Engineer: What surface of the target does this antibody Fv cover?

Analyst: It covers a patch of strands, with adjoining loop and helix residues, on a DUF3006 domain-containing protein from Bacillota. Nothing here is measured in a lab: the structures and the effects both come from a model's prediction of the interface.

Engineer: The target sequence is: MKGIIDRFEGQFAIVELDDGEIVNVPKIRMPSDAEEGMVIDIDETITINYKETEIRKTENDSLAKELWED

The starting design is: VH: EVQLLESGGGLVQPGGSLRLSCAASGFTFMLYGMSWVRQAPGKGLEWVSSIEQLDGDTYYADSVKGRFTISRDNSKNTLYLQMNSLRAEDTAVYYCARGDYIPSTGGVLLDVWGQGTTVTVSS VL: QAVLTQPASLSASPGASASLTCTLRSGINVGDYDIYWYQQKPGSPPQYLLRYYSDSDKQQGSGVPSRFSGSKDASANAGILLISGLQSEDEADYYCMIYLDNRSVFGGGTKLTVL

Predicted starting complex, target first:
Amino acid sequence: MKGIIDRFEGQFAIVELDDGEIVNVPKIRMPSDAEEGMVIDIDETITINYKETEIRKTENDSLAKELWED
Amino acid sequence: EVQLLESGGGLVQPGGSLRLSCAASGFTFMLYGMSWVRQAPGKGLEWVSSIEQLDGDTYYADSVKGRFTISRDNSKNTLYLQMNSLRAEDTAVYYCARGDYIPSTGGVLLDVWGQGTTVTVSS
Amino acid sequence: QAVLTQPASLSASPGASASLTCTLRSGINVGDYDIYWYQQKPGSPPQYLLRYYSDSDKQQGSGVPSRFSGSKDASANAGILLISGLQSEDEADYYCMIYLDNRSVFGGGTKLTVL
């Protein structure tokens, strides 16, 4: 399944899952390069979904450019 | 709806074994810690065992350590308690409970409970 | 020596307030822990009521009336559950809990009778 890292609080990553569920994942379970806003894949382990992270970043950048050009 | 349903209780002789199951639904099971809590007839709540999320570390009350084994199957959304070398004092209702981390304090809340399954250890 | 101590029973009148205490063992400071409170009625599983860490870090359980509140008495090293405006359905067993050393530690419970 997929989630998005919303923020870090204390020793936890606060993650929003695709269905809107908010879960608290210990930082020690996260990849060392995990950052706020990244898309993660959750299976037996937690891994960064670099492809979906980049797609989401590109879509956000395109939306921001549209807002500024008007 | 978040639900927990225990099963596998019954009557067993001292020295016997039982395996309890807890079927979970309505939430992402593998991302929550899980616990077993028991209550002897007319008595209070006693924490028995817990397992952390994912591939999880396990913890046991001193009264059950070495006899009970907690486990989880995240692909089946099921928590287990293997109970060996059962004693009369293990007679209780066994509850399955979901644990949620409290990031600001490092605590763990047991927020959702099942209806329980009854284990009776008697000659 | 018990980690958490609760009085075995407490009685109070309808409309009054009940103050339920959960005293931590010497050497375990109430200020360092969430105090979780659970209600249990006969034949039913426990239900989460609330947790209290501080006035700025606390949580009411879903659907739990605001007349249930938590606090701490540092001088008594105790967590407190206050139930105001007592109603007959508040008659139940009440358990406190702390999370200590990867264990969920329960008090012995208080039976609240509403006379």

Numbering is sequential along each chain, and the best design so far is the baseline. What does VH P103I do in CDR-H3?

Analyst: It is expected to reduce affinity. VH Pro103 nestles against target Glu9, Phe12, Ile14 and Asn24, while the isoleucine variant cannot be placed reliably. Proline's rigid ring may shape the loop to fit these strands.

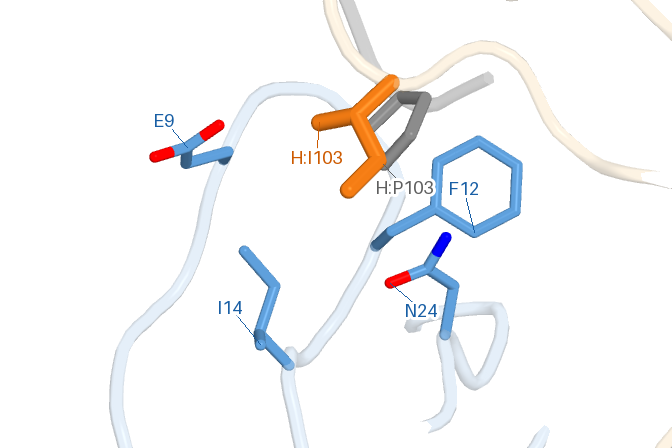
VH P103I near target Glu9, Phe12, Ile14 and Asn24, with the old side chain gray, the new one orange and target residues blue. In every panel, a dashed line is a polar contact in that particular model; the text follows the consensus of the predictions, so the two can differ.

Engineer: And VH L54R, in CDR-H2?

Analyst: That is expected to reduce affinity sharply. VH Leu54 lies against target Arg29 and Ile46, and with arginine the pose becomes uncertain. A positive charge beside Arg29 is probably repelled.

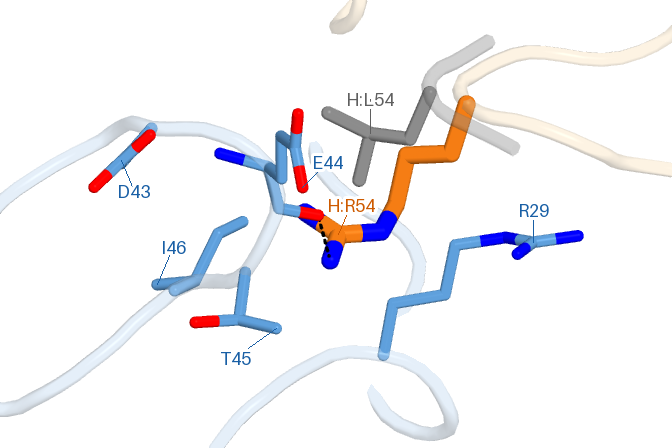
VH L54R near target Arg29, Asp43 and Ile46.

Engineer: What about VH Y101D, in CDR-H3?

Analyst: This mutation is expected to enhance affinity, and it enters the baseline. VH Tyr101 rests on target Phe12, Asn24 and Pro26. Aspartate keeps only the Phe12 contact and the backbone hydrogen bond to Asn24, and VH Glu52 loses its salt bridge to target Arg29. These losses don't explain the gain.

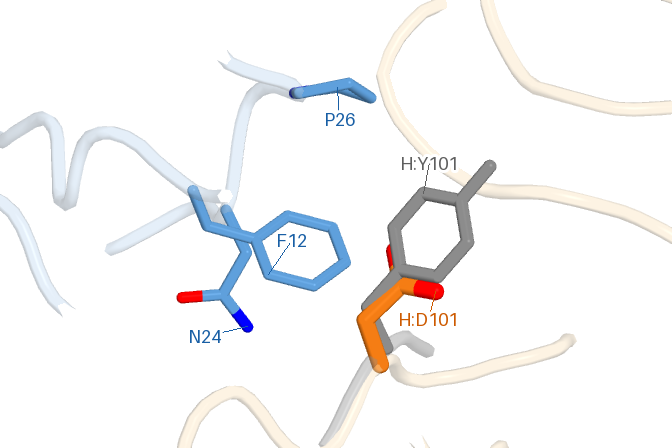
VH Y101D beside target Phe12, Asn24 and Pro26.

Engineer: How does VH D55T fare in CDR-H2?

Analyst: A large reduction in affinity is expected. VH Asp55 forms a salt bridge with Arg29 on the target's helix, and threonine leaves no dependable pose. With the VH Glu52 bridge already gone, a neutral residue here may leave Arg29 without a charged partner.

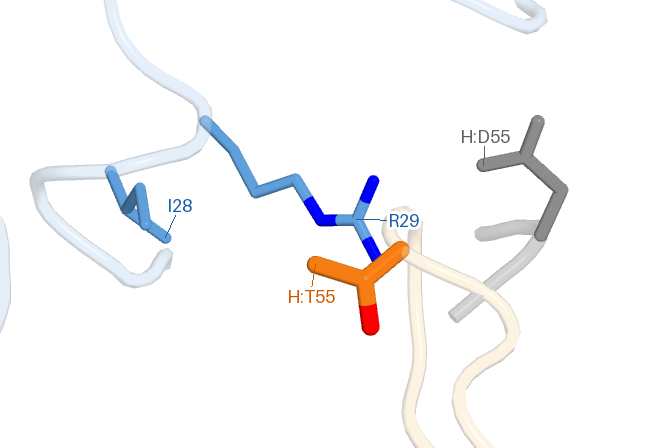
VH D55T laid onto the earlier design's pose, near target Ile28 and Arg29.

Engineer: What happens with VH T28A/Q53E, across CDR-H1 and CDR-H2?

Analyst: Together they are expected to enhance affinity, and both carry forward. VH Ala28 keeps threonine's contact with target Met1 and its backbone hydrogen bond to Glu21, but gives up Leu17 and the side-chain bond to Glu21.

VH Glu53 stays against target Pro26 and trades glutamine's hydrogen bond to the Asn24 backbone for packing and a salt bridge with Arg29. VH Glu52 regains its bridge to that arginine as VH Asp55 loses its own. Better charge pairing may be the reason, but neither mutation can be credited alone.

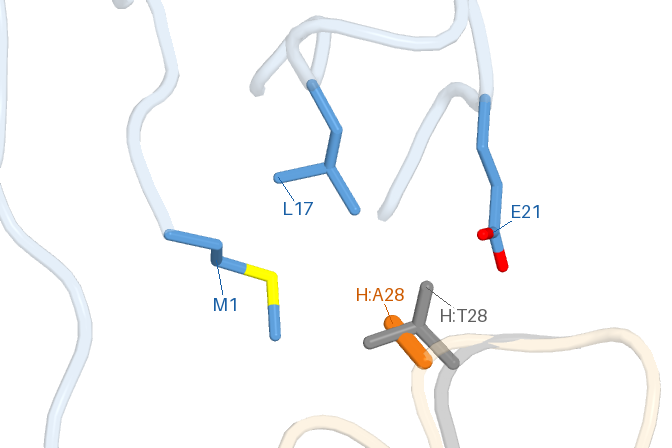
VH T28A beside target Met1, Leu17 and Glu21.

Engineer: And VH E53D?

Analyst: It is expected to reduce affinity greatly. Aspartate still forms the salt bridge to target Arg29, but no longer packs against Pro26 or Arg29. It is one carbon shorter than glutamate, which suggests that reach matters as well as charge.

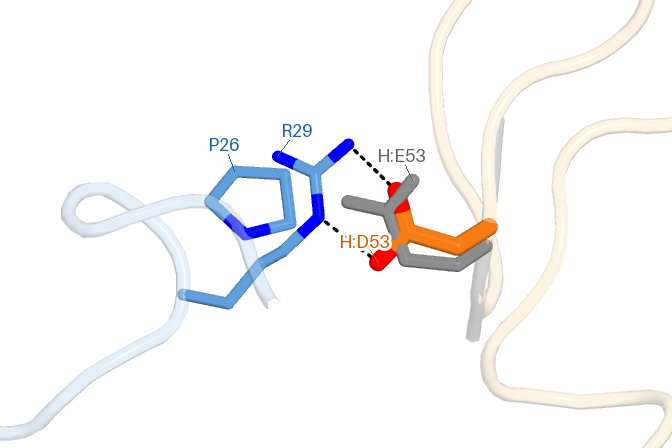
VH E53D beside target Pro26 and Arg29.

Engineer: What does VH D101Y do?

Analyst: Restoring tyrosine is expected to enhance affinity, so it rejoins the baseline. It keeps the contact with target Phe12 and the backbone bond to Asn24, and reaches Pro26 again. An aromatic ring plausibly suits those nonpolar neighbors. Yet aspartate is preferred before VH T28A/Q53E, so the choice seems to depend on the surrounding residues.

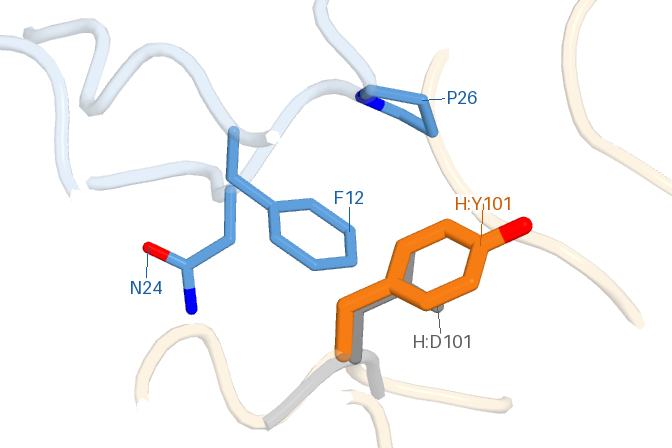
VH D101Y beside target Phe12, Asn24 and Pro26.

Engineer: How about VH G56Y, in CDR-H2?

Analyst: Expected affinity is much reduced. VH Gly56 only grazes target Arg29, and the tyrosine variant has no trustworthy placement. The loop may need glycine's flexibility, or lack room for a ring.

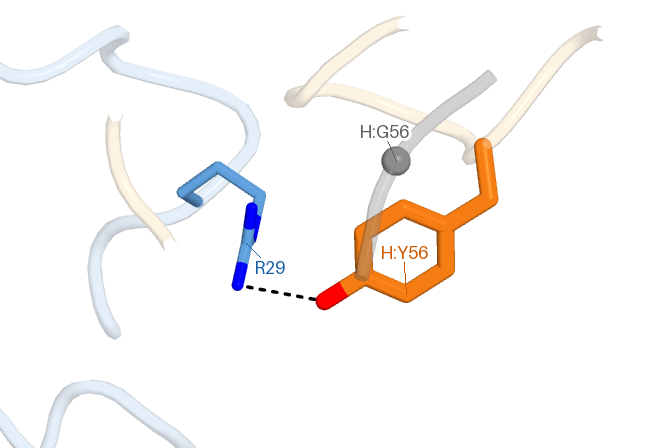
VH G56Y near target Arg29.

Engineer: And a round with VH L31W/G56A?

Analyst: The pair is expected to reduce affinity severely. VH Leu31, in CDR-H1, fits against a hydrophobic patch of target Leu17, Val23 and Ile42, and the variant's pose is unresolved. Tryptophan may crowd that patch, or alanine may strain CDR-H2; this round cannot separate them.

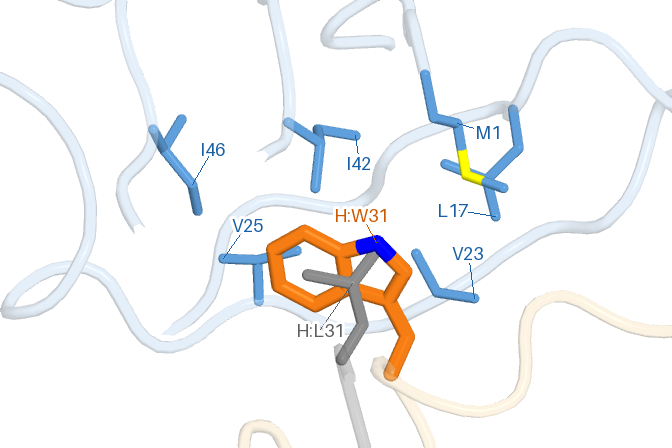
VH L31W among target Leu17, Val23, Val25 and Ile42.

Engineer: What comes of VH E52W/Y101H?

Analyst: Reduced affinity is expected. VH Trp52 leans on target Pro26 in place of glutamate's salt bridge to Arg29. VH His101 retains tyrosine's contacts with target Phe12, Pro26 and Asn24. The lost bridge is the visible change, but the smaller, more polar histidine could also cost something.

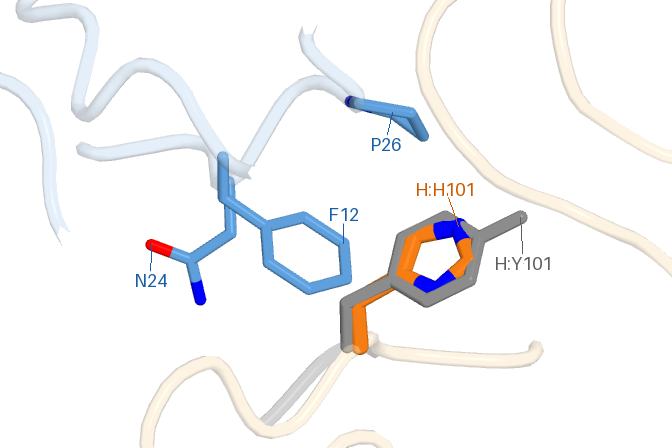
VH Y101H beside target Phe12, Asn24 and Pro26.

Engineer: And VH D100G/P103I, both in CDR-H3?

Analyst: They are expected to reduce affinity steeply. In the baseline, VH Asp100 just brushes target Asn24, while VH Pro103 sits against the strands around Phe12. The variant gives no reliable pose. Adding glycine while removing proline may leave the loop too mobile.

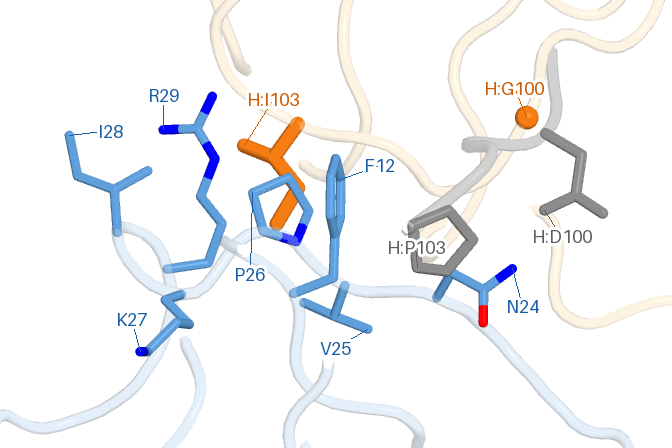
VH D100G/P103I laid onto the earlier design's pose, near target Phe12, Asn24 and Pro26.

Engineer: What about VH D100V?

Analyst: Affinity is expected to stay about level, and the baseline stands. Valine, like aspartate, hardly meets target Asn24, so the charge here seems to contribute little.

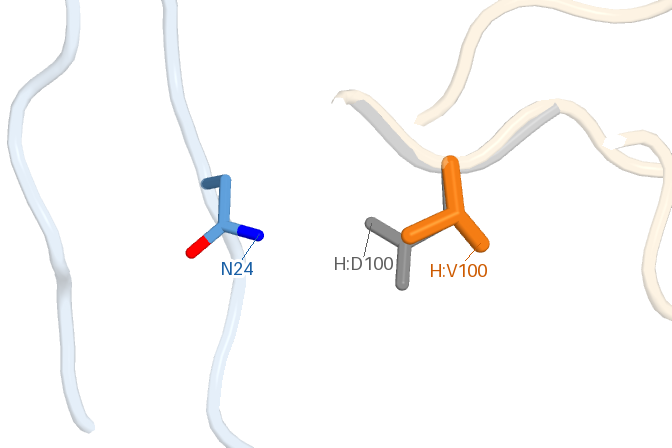
VH D100V near target Asn24.

Engineer: And VH D100V/Y101H?

Analyst: This combination is expected to reduce affinity. VH Val100 stays at the fringe of target Asn24, and VH His101 keeps the Phe12 and Pro26 packing and the backbone bond. Since valine alone is neutral, histidine is the likelier cause, though the contacts don't show why.

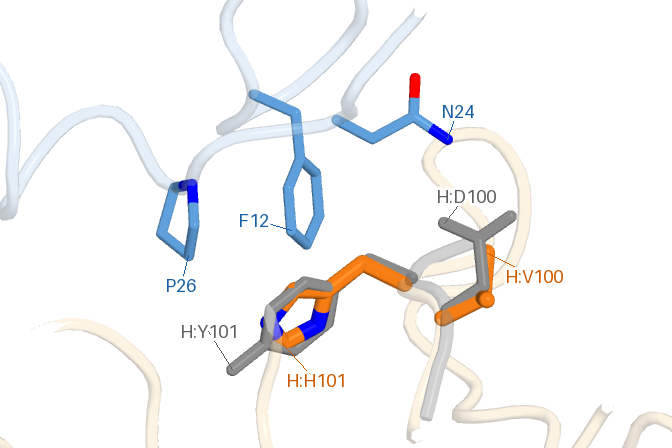
VH D100V/Y101H beside target Phe12, Asn24 and Pro26.

Engineer: How does VH Y32L/P103H do?

Analyst: It is expected to reduce affinity by a wide margin. In CDR-H1, VH Leu32 still touches target Val23 but lacks tyrosine's hydroxyl and its hydrogen bond to Glu21. VH His103 keeps proline's neighbors and adds a hydrogen bond to target Glu9. Elsewhere, VH Leu31 gains target Val25, and VH Met30 loses target Met1. The missing Glu21 bond, a less rigid CDR-H3, or both may outweigh the additions.

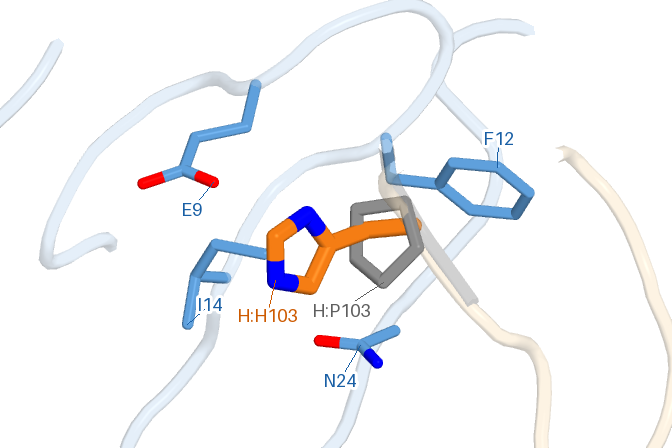
VH P103H beside target Glu9, Phe12, Ile14 and Asn24.

Engineer: What does VH M30K do in CDR-H1?

Analyst: Little change in affinity is expected, so methionine stays. VH Met30 lies along target Met1, Ile42, Asp43 and Glu44. Lysine keeps Met1 and Ile42 and adds a hydrogen bond to the Ile42 backbone, perhaps offsetting the lost loop contacts.

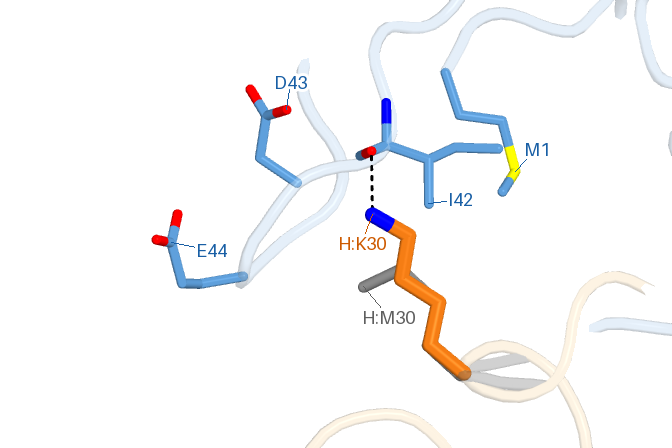
VH M30K beside target Met1, Ile42, Asp43 and Glu44.

Engineer: And VH E53L?

Analyst: Leucine is expected to reduce affinity. It keeps target Pro26 but loses the packing and salt bridge with Arg29, and VH Leu54 also parts from that arginine. Aspartate, which keeps the charge without the packing, fares worse still, so glutamate probably succeeds by supplying both.

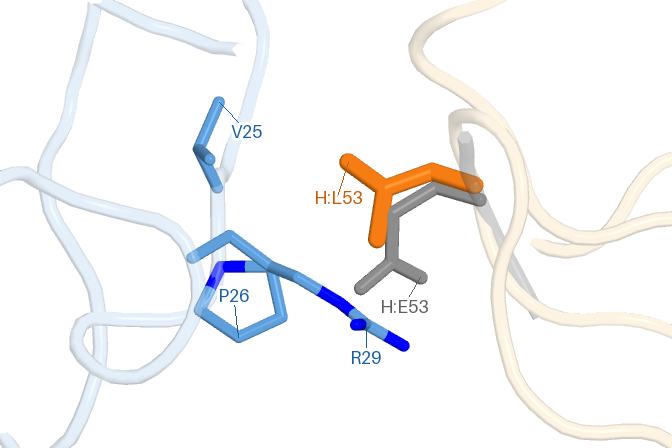
VH E53L beside target Val25, Pro26 and Arg29.

Engineer: What about VH L31R?

Analyst: A major reduction in affinity is expected. Leucine's fit against target Leu17, Val23 and Ile42 gives way to an uncertain pose. Burying a long, charged side chain among those nonpolar residues is likely to be costly.

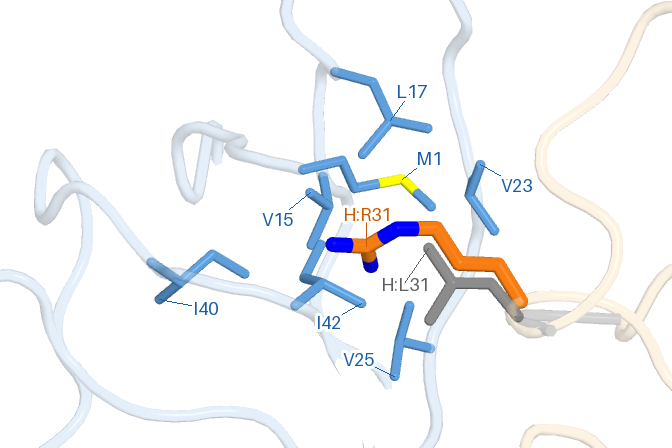
VH L31R laid onto the earlier design's pose, among target Leu17, Val23 and Ile42.

Engineer: Which design is best overall?

Analyst: The starting design with VH T28A/Q53E, position 101 having returned to tyrosine. The pair is expected to enhance affinity greatly over the start.

Its sequence is: VH: EVQLLESGGGLVQPGGSLRLSCAASGFAFMLYGMSWVRQAPGKGLEWVSSIEELDGDTYYADSVKGRFTISRDNSKNTLYLQMNSLRAEDTAVYYCARGDYIPSTGGVLLDVWGQGTTVTVSS VL: QAVLTQPASLSASPGASASLTCTLRSGINVGDYDIYWYQQKPGSPPQYLLRYYSDSDKQQGSGVPSRFSGSKDASANAGILLISGLQSEDEADYYCMIYLDNRSVFGGGTKLTVL

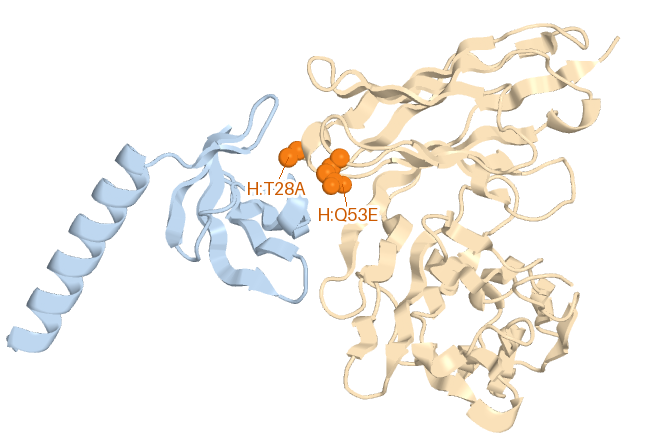
The whole final complex, with the target pale blue, the binder pale orange and the side chains of VH T28A/Q53E as orange spheres.

Engineer: So what does this target want from a binder?

Analyst: The predictions favor an interface carried by the VH loops. Around target Arg29, they favor acidic VH Glu52 and Glu53 beside nonpolar Leu54, with position 53 long enough to pack against target Pro26 too. On the strands, they favor VH Leu31 in the hydrophobic patch and VH Pro103 against target Phe12 and Ile14. VH Tyr101 is preferred once T28A/Q53E is present, and VH Tyr32 offers a hydrogen bond to target Glu21, although the evidence for positions 32 and 52 comes only from paired mutations.

VH position 30 tolerates lysine, and position 100 valine. The predictions argue against arginine at VH 31 or 54, a shorter acid or leucine at 53, bulk at 56, and replacing Pro103. They also favor keeping VH Asp55, at least when no other acid pairs with target Arg29.